Nanobody edits against a Bacillales single-stranded DNA-binding protein

A helical glutamine sits at the center of this site on the single-stranded DNA-binding protein from Bacillales, ringed by nanobody side chains and with a tyrosine next to it. All the structures and binding effects described here are inferred by computation, and none is measured.

Target sequence: MQNLMFVGRLTKEPNLTYSNGIAKCTFPVAVESRVGSQKRIDYLPVVLWRQAAENAAQYLVKGQRVGINGRIKTGSYEINGGPKVPSFEVEALDVQYYDAPKRN

Starting nanobody: QVQLQESGGGLVQAGGSLRLSCTTSGFTDNDYNGSWFRQAPGEEREFVGRIRSDGSRKRYADSVKGRFTISRDNAKNTFYLQMNSLKTEDTAVYYCAAFDLSSFRNYWGQGTQVTVSS

Numbering runs sequentially along each chain, without an antibody scheme, and every edit is to the binder. The glutamine is target Q58, which is met by binder N33 and S35 in CDR1, F37 in the framework, R50 in CDR2 and N106 in CDR3. Its neighbor, target Y59, lies against F99, L101 and F104 of CDR3. Farther out, binder R59 forms a salt bridge with target E13, and the framework covers target L16, Y18 and S19. Each variant is compared with the working design, meaning the best one so far.

1. Together, N33→W, R50→S and A97→I are expected to hurt badly. In the working design, binder N33 and R50 hydrogen-bond to the backbone of target Q58 and L60 respectively, while A97 in CDR3 just grazes Q58. The variant cannot be placed reliably on the target. Losing those polar groups while adding bulk near the glutamine is a plausible cause.

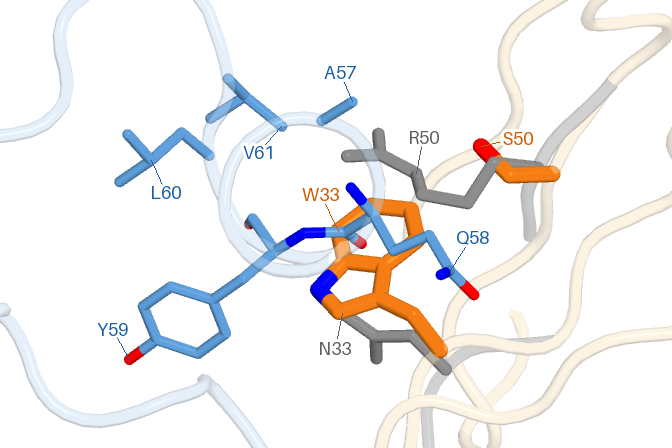
N33→W and R50→S are laid onto the earlier pose near target Q58 and L60, with old side chains gray, new ones orange and target residues blue. These views use one predicted model apiece and draw its polar contacts as dashes; the text counts only contacts that most of the models share.

2. F104→W, in CDR3, is expected to hurt. Either ring rests against target Y59 and Y97, so the larger one finds no new partner, and binder L101 loses its contact with target P101. In this setting the indole may nudge the rest of the loop aside.

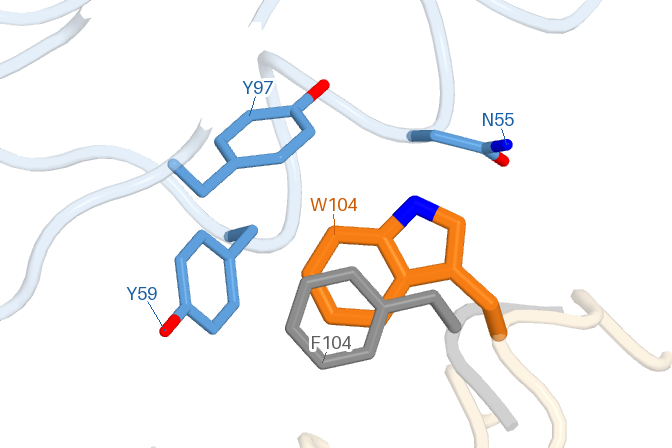
F104→W is shown with target N55, Y59 and Y97.

3. With R52→K, F104→G and R105→E, the expected harm is large. Binder R52 in CDR2 only brushes target P101 and K102, and R105 in CDR3 has no steady partner, but F104 covers target Y59 and Y97. No dependable pose emerges. Glycine would remove that aromatic cover and loosen the loop, though its share of the harm is not isolated.

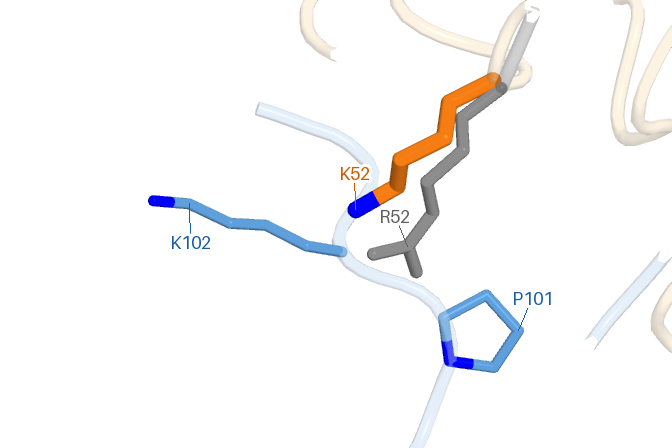
R52→K is laid onto the earlier pose beside target P101 and K102.

4. The variant carrying S35→L, R50→T and D54→P is expected to hurt binding severely. It gives up the binder S35 hydroxyl that bonds to target Q58 and the long R50 side chain that reaches the backbone of target L60. It also puts a rigid proline into CDR2, where D54 lightly touches target K102. Any of these could matter, and the new contacts are too uncertain to read.

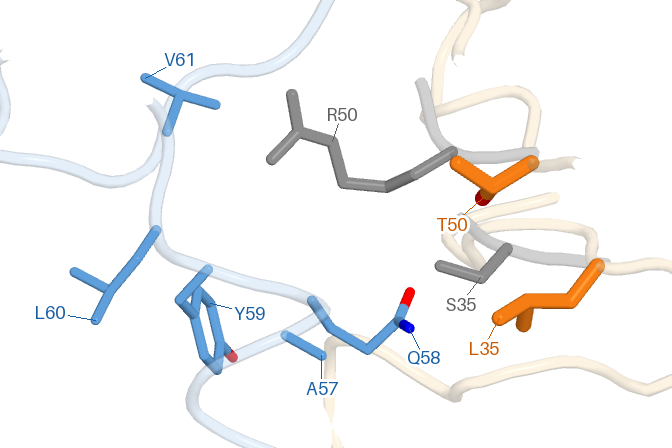
R50→T and S35→L appear with target A57 through V61.

5. On its own, D29→F is expected to hurt. Neither aspartate nor phenylalanine at this CDR1 position keeps steady contact with the target, so the contacts do not explain the result.

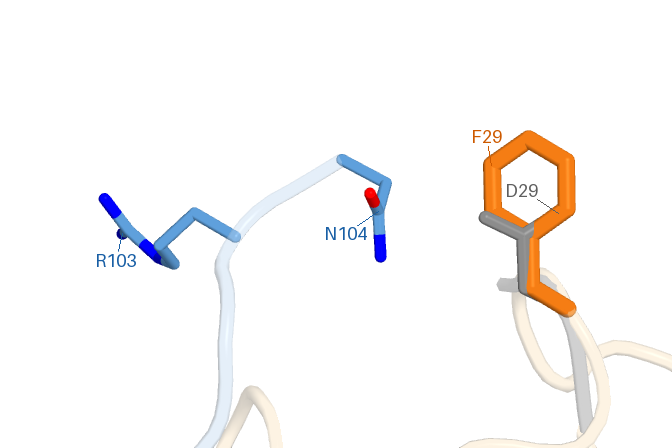
D29→F is shown with target R103 and N104.

6. Combining D29→F, S53→P and F99→L is expected to hurt a great deal. Beforehand, binder S53 in CDR2 skims target K102, and F99 lies against target N55 and Y59. Afterward the pose is unresolved. D29→F is already unfavorable alone and proline may distort CDR2, but this variant cannot separate the three effects.

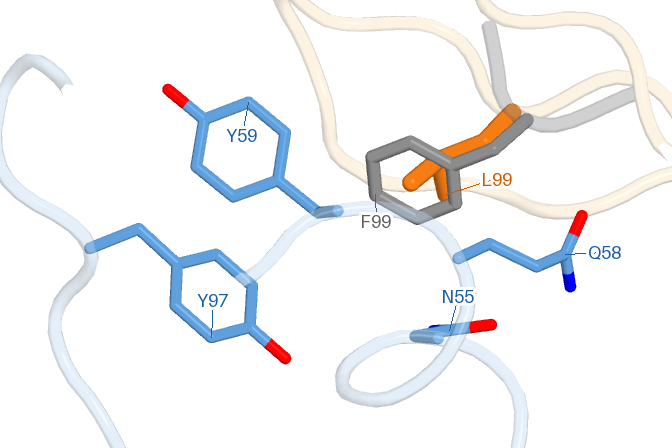
F99→L appears among target N55, Q58, Y59 and Y97.

7. R52→M, R57→S and K58→T, all in CDR2, are expected to help, and the variant becomes the working design. Binder M52 takes over the contact with target V61 from R57. The new S57 drops the bond to the backbone of target K62 and only grazes R103, while binder position 58 has no steady partner either way. Elsewhere, binder R50 gains a bond to the backbone of target A57, S35 loses its bond to target Q58, and L101 leaves target P101. Shedding positive charge near the target's K62, K102 and R103 may be the benefit.

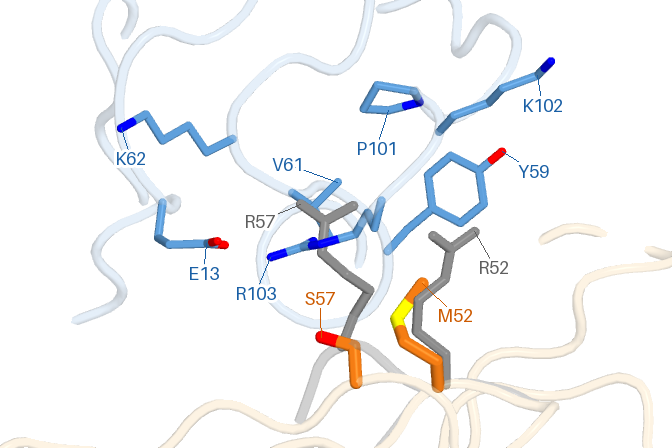
R52→M and R57→S are shown with target V61, K62 and P101 through R103.

8. Made alone, F99→L is expected to help, and it is carried forward. Leucine touches target N55, Q58 and Y59 just as phenylalanine does, so the differences lie around it. Binder S35 regains its bond to target Q58, and the F104 backbone gains one to target N55. Binder R50 loses its bond to target A57, and R59 trades a backbone bond with target P14 for packing. The smaller side chain may let CDR3 settle better against the helix.

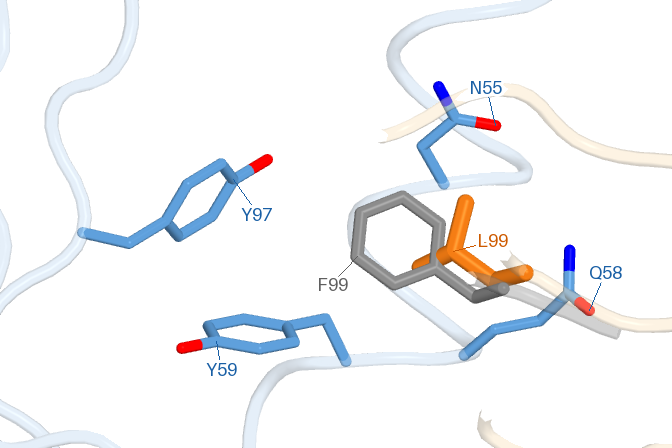
F99→L is shown against target N55, Q58, Y59 and Y97.

9. N106→Y is expected to hurt sharply. The asparagine hydrogen-bonds to target Q58, whereas tyrosine only leans on target E54 and Q58. Binder S35 and F37 also stop packing against that glutamine, and R59 against target P14. The ring probably crowds a spot better suited to a small polar group.

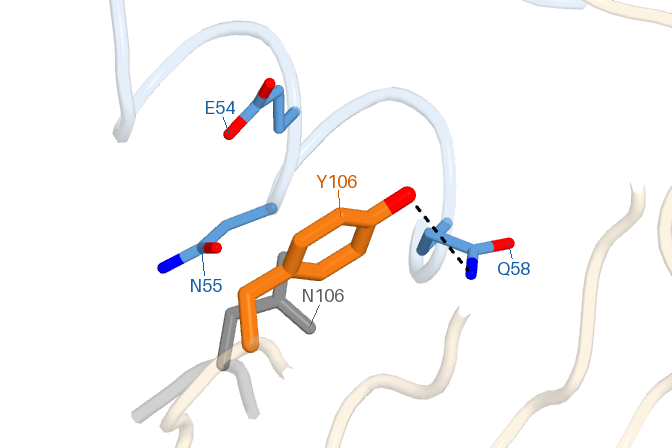
N106→Y appears beside target E54, N55 and Q58.

10. For D31→R, L99→W, L101→Y and N106→E, the expectation is that they hurt greatly. Binder D31 in CDR1 forms a salt bridge with target R103, which arginine would turn into a meeting of like charges. Binder L99 and L101 both grow bulkier beside target Y59, and N106, a partner of target Q58, becomes longer and charged. Without a trustworthy pose, these remain possible causes.

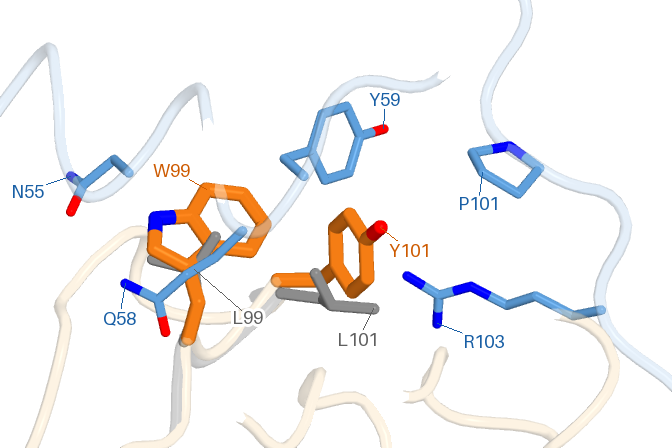
L101→Y and L99→W are laid onto the earlier pose near target N55, Q58 and Y59.

11. S35→G, R50→Q, R59→K and N106→Q are jointly expected to hurt by a wide margin. Binder S35, R50 and N106 all contact target Q58, while R59 pairs with target E13 and bonds to the backbone of target A57. The variant has no settled placement. Some of these edits look conservative, but hydrogen bonds depend on reach and direction, which similar chemistry may not preserve.

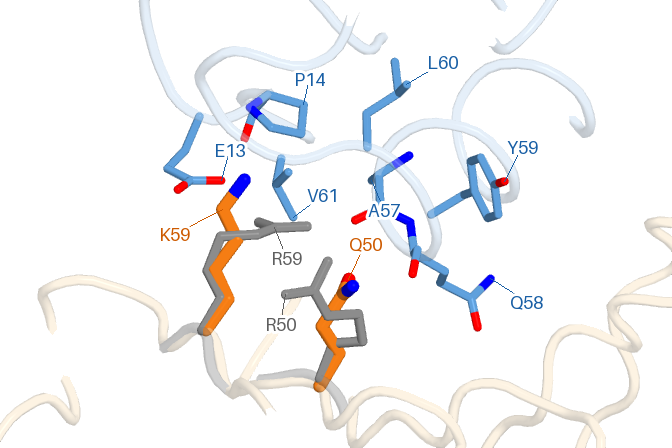
R59→K and R50→Q are laid onto the earlier pose near target E13, A57 and Q58.

12. As a group, N33→L, S56→G, F104→W and N106→T are expected to help, and all four enter the working design. Binder L33 trades a backbone hydrogen bond for packing against target Q58 and Y59. In CDR2, G56 bonds backbone to backbone with target N104, where serine has no steady partner. Binder T106 bonds to target N55 as well as Q58, and W104 keeps the phenylalanine's partners. Binder R50 shifts its bonding from the backbone of target L60 to that of Q58 and Y59, and M52 gains target Y59, while F37 loses target Y18 and E44 loses target G21. Since F104→W alone is unfavorable in variant 2, it may be a passenger here or depend on its new neighbors.

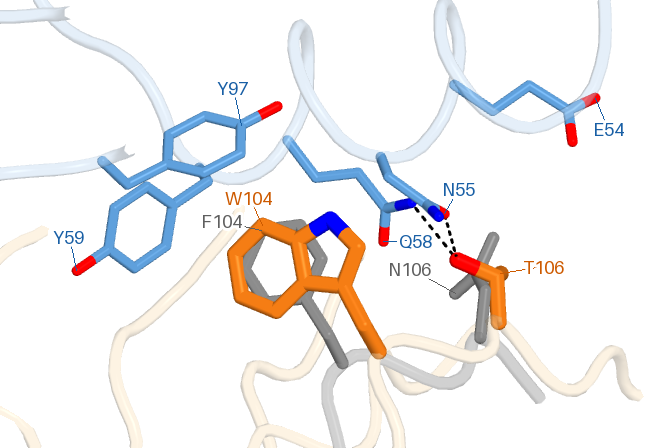
F104→W and N106→T are shown with target N55, Q58, Y59 and Y97.

13. Introducing S35→Y, R50→S, G56→W and T58→Q is expected to hurt heavily. Binder S35 and R50 hold target Q58, and the backbones of G56 and T58 bond to target N104. No reliable structure of the complex results. Large rings in place of very small residues could obstruct both patches, and serine lacks arginine's reach.

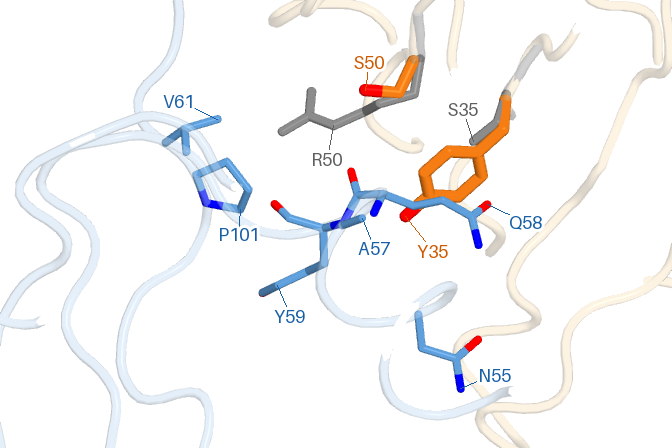
R50→S and S35→Y are laid onto the earlier pose around target Q58 and Y59.

14. L33→N, M52→L and W104→M are expected to hurt. Binder N33 recovers its bond to the backbone of target Q58 but leaves Y59, and L52 keeps only target P101. M104 still meets target Y59 and Y97 and keeps its backbone bond to N55, but no longer packs there. Binder R50 loses its backbone bonds to target Q58 and Y59. Outer contacts with target P14, Y18 and G21 return, apparently without making up for the thinner cover on the helix.

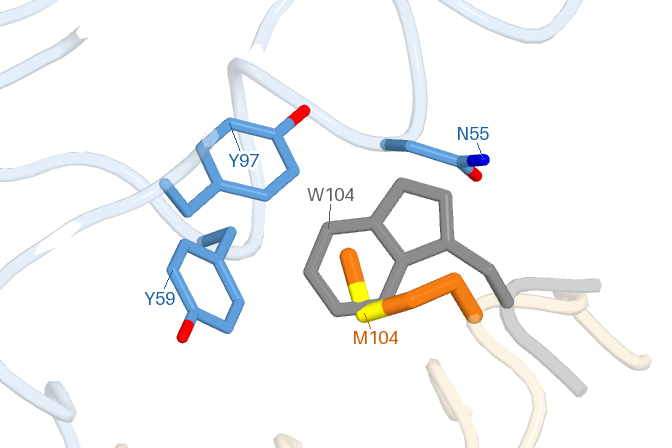
W104→M appears with target N55, Y59 and Y97.

15. The single edit L101→W is expected to hurt. Both side chains lie against target Y59, but with tryptophan, binder R50, G56 and S57 lose their bonds to the backbone of target Y59, N104 and K102 respectively. Extra bulk in CDR3 seems to disturb the seating of CDR2.

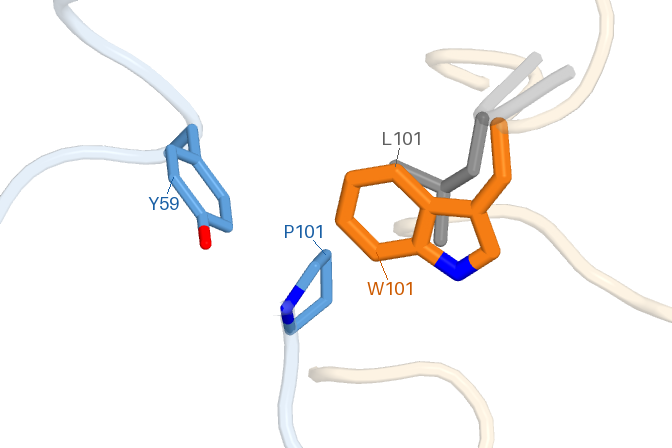
L101→W is shown beside target Y59 and P101.

16. Taken together, M52→R, W104→F and R105→S are expected to hurt. Binder R52 bonds to the backbone of target Y59 in place of methionine's packing against Y59 and P101. F104 keeps the tryptophan's contacts, and S105 just brushes target N55. The same CDR2 bonds disappear as in variant 15, which hints at position 52 without proving it responsible.

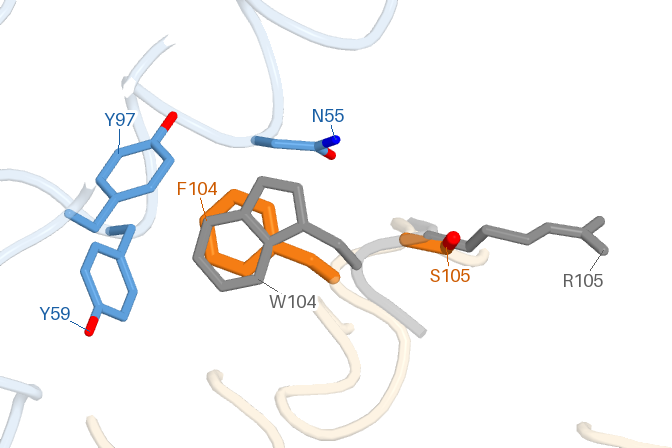
W104→F and R105→S appear near target N55, Y59 and Y97.

17. The set S35→D, R59→Y, W104→L and T106→I is expected to hurt substantially. Tyrosine cannot replace the salt bridge from binder R59 to target E13, and isoleucine lacks the hydroxyl that T106 offers target N55 and Q58. Aspartate brings a charge next to that glutamine, and leucine offers less surface to target Y59 and Y97. The pose is too uncertain to say which matters most.

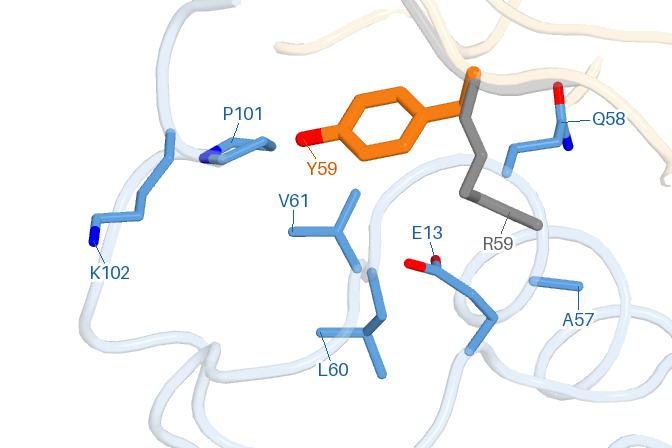
R59→Y is laid onto the earlier pose near target E13, A57 and L60.

18. M52→Y is expected to hurt severely. The methionine fits against target Y59 and P101, and this one edit leaves the binder without a credible placement. A rigid ring probably cannot follow the path of the slim, flexible chain.

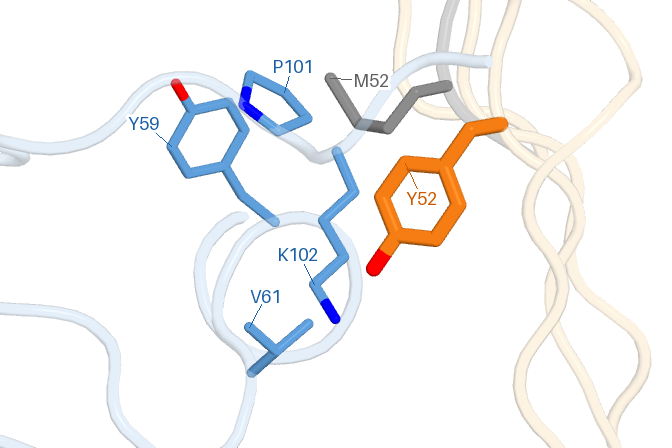
M52→Y is shown with target Y59, V61, P101 and K102.

The best design is variant 12, which is predicted to bind far better than the start. It carries N33→L, R52→M, S56→G, R57→S, K58→T, F99→L, F104→W and N106→T.

Final nanobody: QVQLQESGGGLVQAGGSLRLSCTTSGFTDNDYLGSWFRQAPGEEREFVGRIMSDGGSTRYADSVKGRFTISRDNAKNTFYLQMNSLKTEDTAVYYCAALDLSSWRTYWGQGTQVTVSS

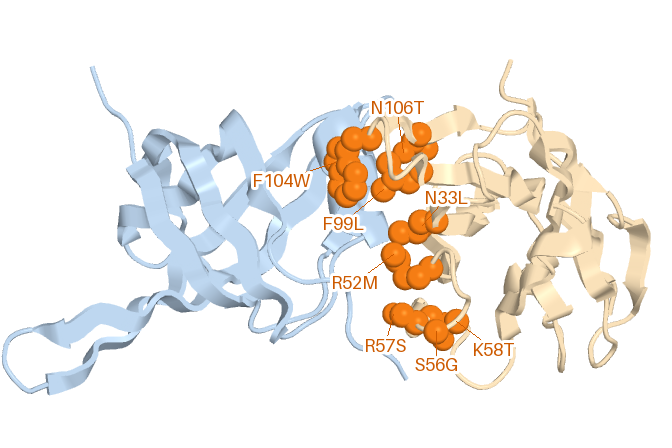
The whole final complex has the target in pale blue and the binder in pale orange, with side chains that differ from the start as orange spheres.

Against this target, the predictions favor a close-fitting set of hydrogen bonds around Q58. That means small polar side chains at binder positions 35 and 106, plus an arginine at 50 to reach the target backbone. The case for 106 includes a single edit, whereas S35 and R50 change only in groups. The same caution applies to keeping binder R59 for its salt bridge with target E13.

Around target N55 and Y59, the predictions favor medium-sized nonpolar side chains: leucine at binder positions 33, 99 and 101, and methionine at 52. An aromatic ring at binder 104 spans target Y59 and Y97, with no clear case for tryptophan over phenylalanine. At the edges, the favored design has small, uncharged residues at binder 56 to 58 along the target's basic tail, and unedited framework residues F37, E44 and R45 over target L16 through N20.

What the predictions disfavor most consistently is extra bulk near the helix, especially aromatic rings at binder 52, 99, 101 and 106. Such a ring can keep its own contact while its neighbors lose theirs, so judge each edit by the whole interface.